Interviewer: The target is a helix-turn-helix domain-containing protein. The antibody covers one face of a helix that mixes greasy residues with acids and arginines, plus the basic loop that follows it.
Target sequence: MSEETEVLTVEGLAKLLGRTEASIREGIRRGVPWLPKSFKMGNRHCWLKEDVRLFLREYRDGAHRTSKPGRKRHPVPTLRRA
Starting antibody, heavy chain then light chain: VH: QVQLQQSGPELVRPGASVKMSCKASGYTFNSGLFHWVKQRPGQALEWIGMIAIYTGRATLNQKFRGKATLNVDKSSNTAYMQLSSLTSEDSAVYYCARQDGSIFYWGQGTTLTVSS VL: DIQMTQSPASLSASVGETVTITCRASENIGDKLTWYQQKQGKSPQLLVYNADNLAEGVPSRFSGSGSGTQFSLKINSLQPEDFGGYFCQHYYYKPLTFGGGTKLEVK

Computed backbone of the complex, before any changes:
Amino acid sequence: MSEETEVLTVEGLAKLLGRTEASIREGIRRGVPWLPKSFKMGNRHCWLKEDVRLFLREYRDGAHRTSKPGRKRHPVPTLRRA
Amino acid sequence: QVQLQQSGPELVRPGASVKMSCKASGYTFNSGLFHWVKQRPGQALEWIGMIAIYTGRATLNQKFRGKATLNVDKSSNTAYMQLSSLTSEDSAVYYCARQDGSIFYWGQGTTLTVSS
Amino acid sequence: DIQMTQSPASLSASVGETVTITCRASENIGDKLTWYQQKQGKSPQLLVYNADNLAEGVPSRFSGSGSGTQFSLKINSLQPEDFGGYFCQHYYYKPLTFGGGTKLEVK
């Protein structure tokens, strides 16, 4: 068994979510609801991959919305089918 | 397989509060949504609200604001709902359900009887 | 809020007959509709998810169809164990809402 990379940078998260790095940085600045909260290592924003996965499952199921879902571009990677 | 075990039936007086529980078993939950649903005889089921395990975010149906309070204890894999200022209108079966994408897994229900 | 209108409210049928229950959503919910069976005194049991996907272990005489605002549950060749309650639920956005239910009774 091998472990996957557990720490994501802005570049890594952008790739995971299908967004640009600029979109991630703007999302951090605005505090957008689709972006998991980062932690800092030095001056860089980081995420644990498992935490992103846990957040995205709840986001997929509407944890952060009380209104009609918008048309999706790539707000949440599909983790598994229901 | 996820299984949900709800707390036992409650008989309470008007004006009181009650706290009921929904314990998940089979796997350790570190994320997901727990929903609460009310069913009175002869009426459609009503969604009370939900709570997210990982983020801790709760969302209530506006109809139940001030009536219901939702909490979760991650360490025990247990969701809680408190109902306050009970009246006879609160007599119902209350279900918890866990959402996993398109599928909801239901507990067995907790019967609440509010009687003077 | 999305209103779910289910019909009929009650239905009498004989073993071997085919019945259809419908739900209409007050706005387009795509395929985000689930059908449940609920026996008296029991929790809901999943029959169909995403409008037309039969849940594991559910007999093939059950089928769901529809999308958008109109949905149907069909039960072919009714068996004695099929009598009881049925309802739909949407999960398109919050609040979640439910059809008023259909009581399927033996004629």
How does the starting design sit on that surface?

Designer: Numbering runs sequentially along each chain. In the model, target E58 is the hub: heavy-chain G32, I53, Y54 and T55 all hydrogen-bond to it through their backbones. Heavy-chain Y54 also lies on target D51, L54 and F55, while heavy-chain D100 forms salt bridges with target R57 and R60. The light chain reaches the loop around target S67 and K68. Structures and binding effects alike are computed estimates, and only experiments could confirm them.

Interviewer: Start with heavy-chain I103V, in CDR-H3. Does it favour binding or disfavour it?

Designer: I103 has no steady contact with the target. Neither, it seems: predicted binding stays level, and the starting design remains the running best. V103 makes no steady contact either. Swapping one greasy side chain for a slightly smaller one away from the contacts probably changes little.

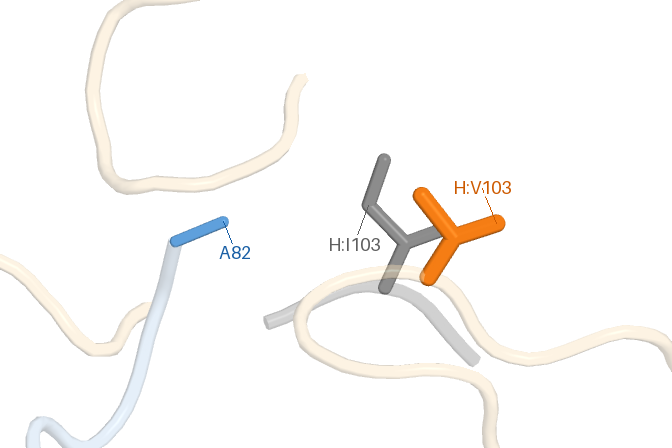
Heavy-chain I103V, with the old side chain in gray, the new one in orange and target A82 in blue. Throughout, dashed lines are the polar contacts of just the one model drawn; only those that persist from model to model count as bonds in the text.

Interviewer: Quick sanity check on heavy-chain G32A + light-chain Y92R: gain, loss, or wash?

Designer: G32, in CDR-H1, gives a backbone H-bond to target E58. Y92, in CDR-L3, rests on target K68 and P69. The prediction is a wash, so the running best stands. A32 keeps the backbone bond, but R92 loses steady contact, perhaps because arginine and K68 are both positive. The pose also shifts, and heavy-chain R57 now packs on target F55 and hydrogen-bonds to the backbone of P33, which may offset the loss.

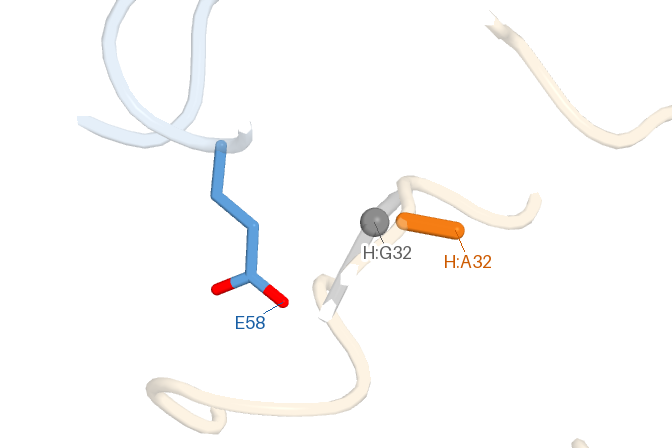
Heavy-chain G32A beside target E58.

Interviewer: Would you keep the heavy-chain F34Y variant or drop it?

Designer: F34 belongs to CDR-H1 but has no steady target contact. Either way; predicted binding doesn't shift, and the running best is unchanged. Y34 doesn't reach the target either, so the added hydroxyl apparently finds nothing there to work with.

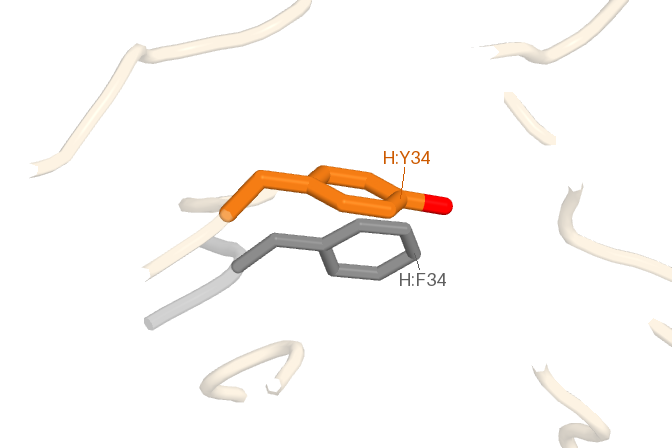
Heavy-chain F34Y, with no target residue close enough to be drawn.

Interviewer: Next, heavy-chain I53N + T55P with light-chain E27Q. Is this mutant predicted to bind more strongly than the running best?

Designer: I53 and T55 are in CDR-H2, and both make backbone H-bonds to target E58. T55 adds a side-chain H-bond to E58 and packs on target F55 and H64. Light-chain E27 forms a salt bridge with target K68. No, binding is predicted to weaken drastically, and the running best stays. The model finds no reliable placement, so there are no new contacts to read. Proline, which stiffens the backbone and cannot replace threonine's side-chain H-bond, is a suspect, but the three mutations can't be separated.

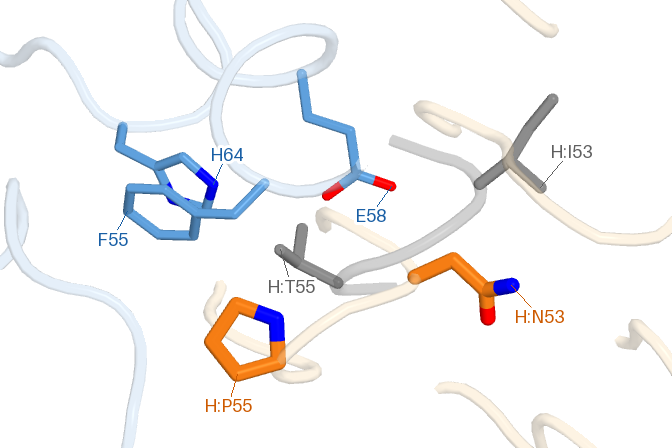
Heavy-chain T55P and I53N near target F55, E58 and H64.

Interviewer: Predict the consequence of heavy-chain S31Q + S102A for target engagement.

Designer: S31, in CDR-H1, packs on target L54 and E58, while S102, in CDR-H3, touches nothing steadily. Probably no change in engagement, so neither mutation is carried forward. Q31 keeps both contacts and adds target R57, and A102 still has none. Glutamine's extra length likely explains the added contact, though it brings no predicted benefit.

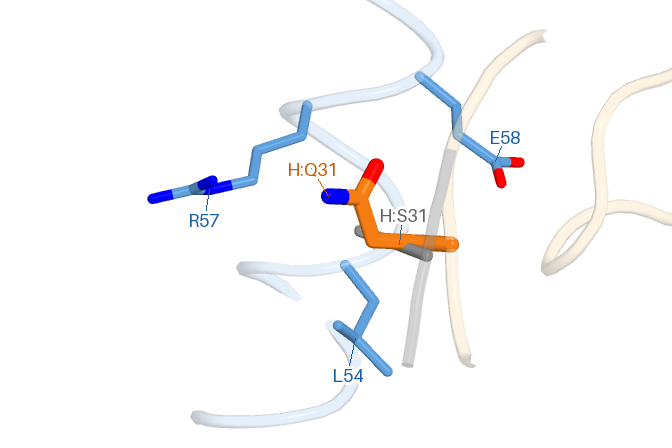
Heavy-chain S31Q with target L54, R57 and E58.

Interviewer: Does heavy-chain A58Y + G101N favour binding or disfavour it?

Designer: A58, in CDR-H2, has no steady contact. G101, in CDR-H3, makes a backbone H-bond to target D61. The prediction favours it, clearly, and the mutant becomes the running best with both mutations carried forward. N101 keeps the backbone bond and also packs on target R60, using a polar side chain that glycine lacks. That is the likelier source of the gain, since Y58 still touches nothing, but the pair was not split.

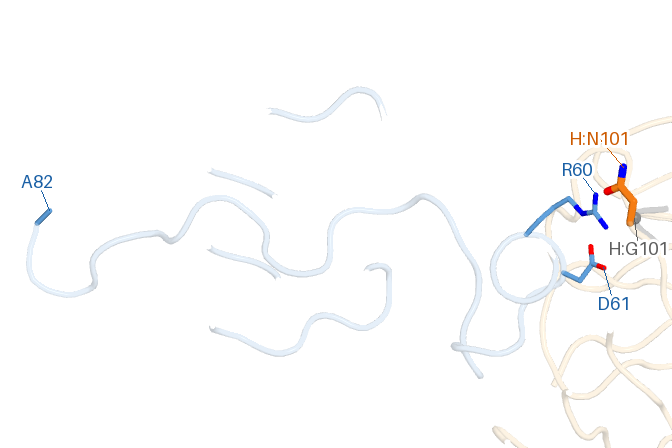
Heavy-chain G101N with target R60, D61 and A82.

Interviewer: On that new background, quick sanity check on heavy-chain T55N + R57G with light-chain Y93F: gain, loss, or wash?

Designer: T55 packs on target F55 and bonds to E58 through both backbone and side chain. Heavy-chain R57 packs on target F55 and H64, and light-chain Y93 on target S67 and K68. Loss, and a severe one by prediction; the running best holds. The modelled complex has no dependable arrangement. Glycine strips away the whole R57 side chain, which may matter, but no single mutation can be blamed.

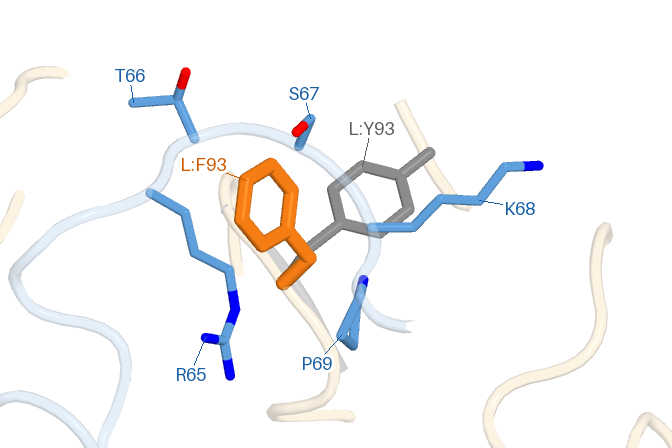
Light-chain Y93F laid onto the earlier design's pose, near target R65, T66, S67, K68 and P69.

Interviewer: Would you keep the light-chain E27L + Y92F variant or drop it?

Designer: E27, in CDR-L1, has its salt bridge with target K68, and Y92 only grazes that same lysine. Either way; predicted binding doesn't shift, and the running best stays. Neither L27 nor F92 makes steady contact, and heavy-chain T59 lets go of target T66. The leucine has no charge to pair with K68, yet the ranking holds, so that salt bridge seems to contribute little here.

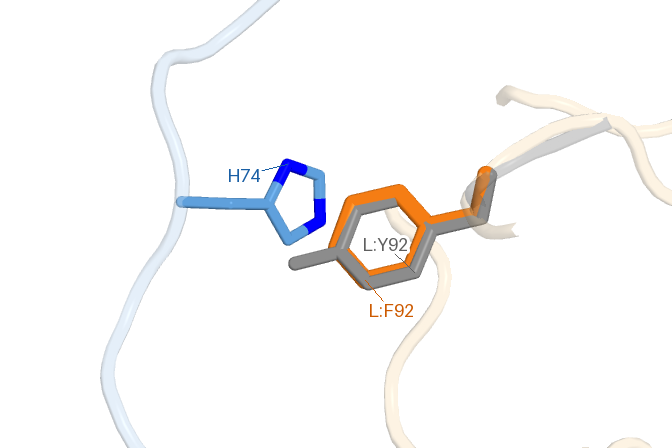
Light-chain Y92F, with the old binder laid onto the new pose, near target H74.

Interviewer: Now heavy-chain Y54P + T55D + D100E. Is it predicted to bind more strongly than the running best?

Designer: Y54 packs on target D51, L54 and F55 and makes a backbone H-bond to E58. T55 packs on F55 and bonds to E58 twice. D100 pairs with target R60, though it sits close to the like-charged D61. No, binding is predicted to weaken severely, and nothing is carried forward. The new pose is too uncertain to interpret. D55 would put a negative charge near E58, a plausible problem, but Y54P and D100E came with it.

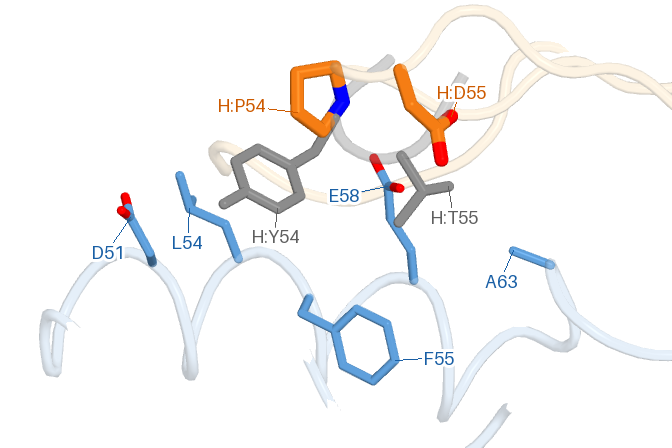
Heavy-chain Y54P and T55D laid onto the earlier design's pose, near target D51, L54, F55, E58 and A63.

Interviewer: Predict the consequence of heavy-chain G32A + A52L for target engagement.

Designer: G32 makes its backbone H-bond to target E58, and A52, in CDR-H2, packs against the same residue. Much weaker engagement is predicted, so the running best stays. Again the model can't settle on a pose. G32A was tolerated earlier alongside light-chain Y92R, which points suspicion at A52L: leucine is bulkier and may crowd E58. The background has changed since then, so that remains a suspicion.

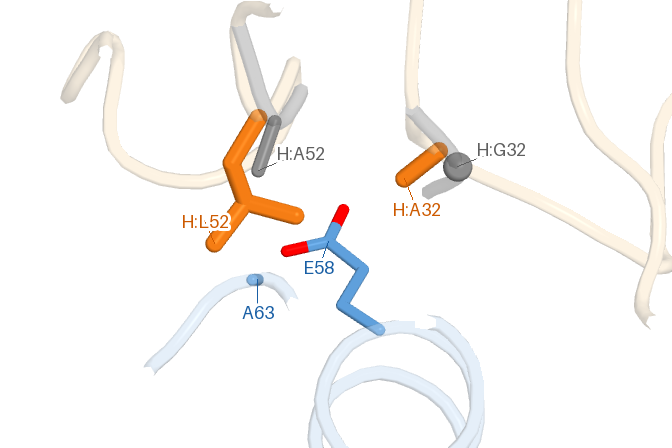
Heavy-chain A52L and G32A laid onto the earlier design's pose, near target E58 and A63.

Interviewer: Does heavy-chain Y54N + N101Y with light-chain E27Y favour binding or disfavour it?

Designer: Y54 covers target D51, L54 and F55 and holds E58 through its backbone. N101 packs on target R60 and makes a backbone H-bond to D61, and E27 pairs with target K68. The prediction disfavours it strongly, and the running best survives. No trustworthy contacts emerge. Asparagine gives up the aromatic ring that covers L54 and F55, which could be costly, but the other two mutations may share the blame.

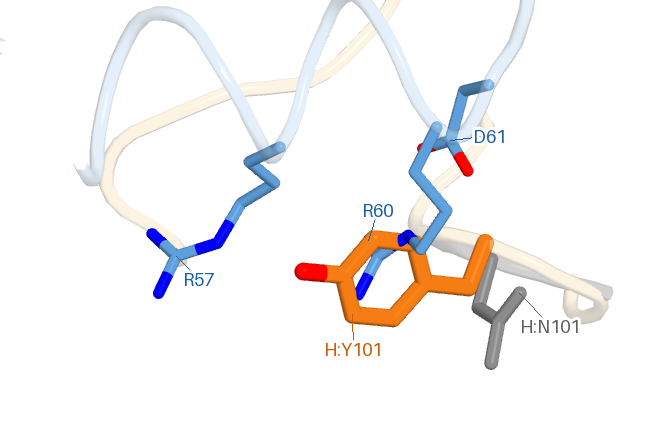
Heavy-chain N101Y laid onto the earlier design's pose, near target R57, R60 and D61.

Interviewer: Quick sanity check on light-chain Y92L alone: gain, loss, or wash?

Designer: Y92 has only a marginal touch on target K68. Wash, according to the prediction, and the running best is kept. L92 makes a similarly faint contact, now with target R65, and heavy-chain T59 loses target T66. With so little contact before or after, the side chain here probably matters little.

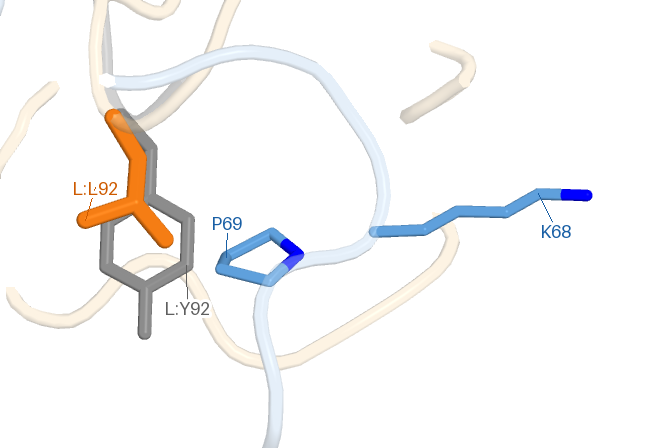
Light-chain Y92L with target K68 and P69.

Interviewer: Would you keep the heavy-chain A52S variant or drop it?

Designer: A52 packs on target E58. Drop it; binding is predicted to suffer plainly, and the running best stays. S52 does gain an H-bond to E58, but neighbouring T55 loses its packing on target F55 and both its H-bonds to E58. The polar serine may compete for E58, and one new bond seems a poor exchange for T55's contacts.

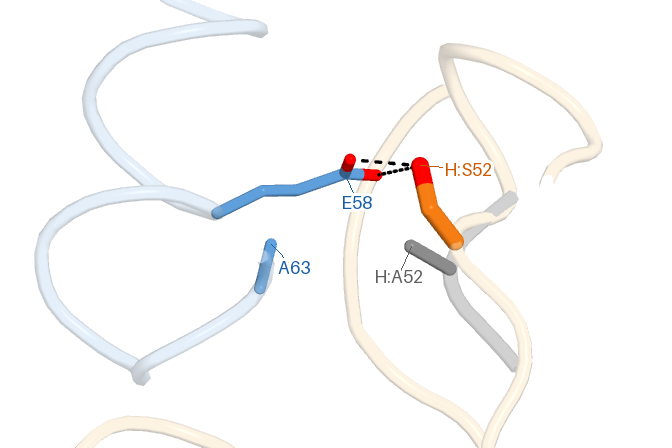
Heavy-chain A52S with target E58 and A63.

Interviewer: Is heavy-chain F29Y predicted to bind more strongly than the running best?

Designer: F29 sits in CDR-H1 without a steady target contact. Yes, the prediction is for stronger binding, a clear improvement, and F29Y joins A58Y and G101N in the running best. Y29 packs on target L54 and R57, and light-chain K94 gains an H-bond to the backbone of G62. A ring with a polar hydroxyl plausibly suits a spot that pairs a greasy residue with a charged one.

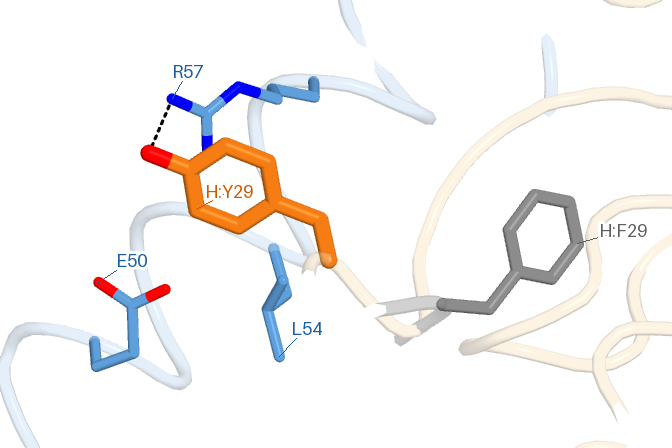
Heavy-chain F29Y, with the old binder laid onto the new pose, near target E50, L54 and R57.

Interviewer: Then heavy-chain I53H + Y54F with light-chain Y93R. Predict the consequence for target engagement.

Designer: I53 and Y54 each make a backbone H-bond to target E58, and Y54 also packs on L54 and F55. Light-chain Y93 has no steady contact in this background. Stronger engagement is predicted, by a clear margin, and all three mutations are carried forward. H53 and F54 keep the backbone bonds, F54 packs on target D51 and L54, and R93 now lies along R65, T66 and S67. Arginine's length may help it reach that loop, but the pose shifts and the mutations came together, so credit can't be divided.

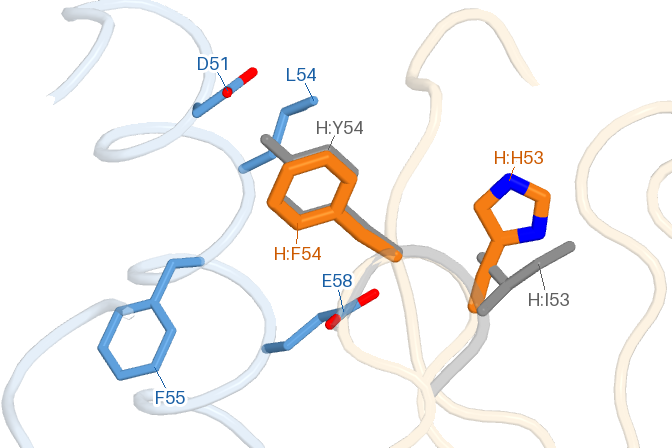
Heavy-chain Y54F and I53H, with the old binder laid onto the new pose, near target D51, L54, F55 and E58.

Interviewer: That was the last mutant. Where does the design end up?

Designer: The last running best is the overall best, predicted to bind far better than the start, with moderate confidence in its interface. It carries heavy-chain F29Y, I53H, Y54F, A58Y and G101N, plus light-chain Y93R.
Final antibody, heavy chain then light chain: VH: QVQLQQSGPELVRPGASVKMSCKASGYTYNSGLFHWVKQRPGQALEWIGMIAHFTGRYTLNQKFRGKATLNVDKSSNTAYMQLSSLTSEDSAVYYCARQDNSIFYWGQGTTLTVSS VL: DIQMTQSPASLSASVGETVTITCRASENIGDKLTWYQQKQGKSPQLLVYNADNLAEGVPSRFSGSGSGTQFSLKINSLQPEDFGGYFCQHYYRKPLTFGGGTKLEVK

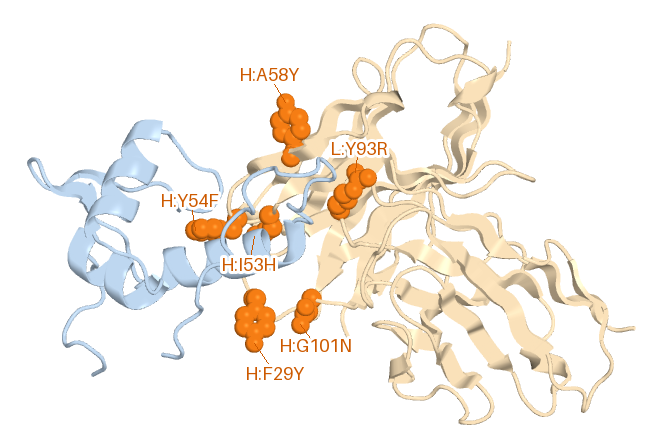
The whole final complex, with the target in pale blue, the binder in pale orange, and the side chains that differ from the start as orange spheres.

Interviewer: So what does this target want from a binder?

Designer: The predictions favor building around target E58. Heavy-chain G32, H53, F54 and T55 hold it through their backbones, so CDR-H2 needs to keep its shape. Position 52 wants something small and nonpolar: serine alone is predicted to hurt, and leucine is suspect. Position 54 favors an aromatic to cover target L54; tyrosine and phenylalanine both fit, while proline and asparagine appeared only in mutants that fared badly. Threonine at 55 is best left alone, since proline, asparagine and aspartate all came with severe predicted losses, though never by themselves.

Around that core, tyrosine at heavy-chain 29 has the clearest support, because it was tested alone. An acid at heavy-chain 100 suits target R60, and asparagine at 101 looks useful beside it. Keeping heavy-chain R57, which packs on target F55, seems prudent.

On the light chain, R93 and K94 reach the stretch from target G62 to S67, although R93's own share of the predicted gain is unproven. Position 92 tolerates arginine, phenylalanine or leucine, and the E27 salt bridge looks expendable. What to avoid is bulk or a competing polar group at heavy-chain 52, and added negative charge near E58.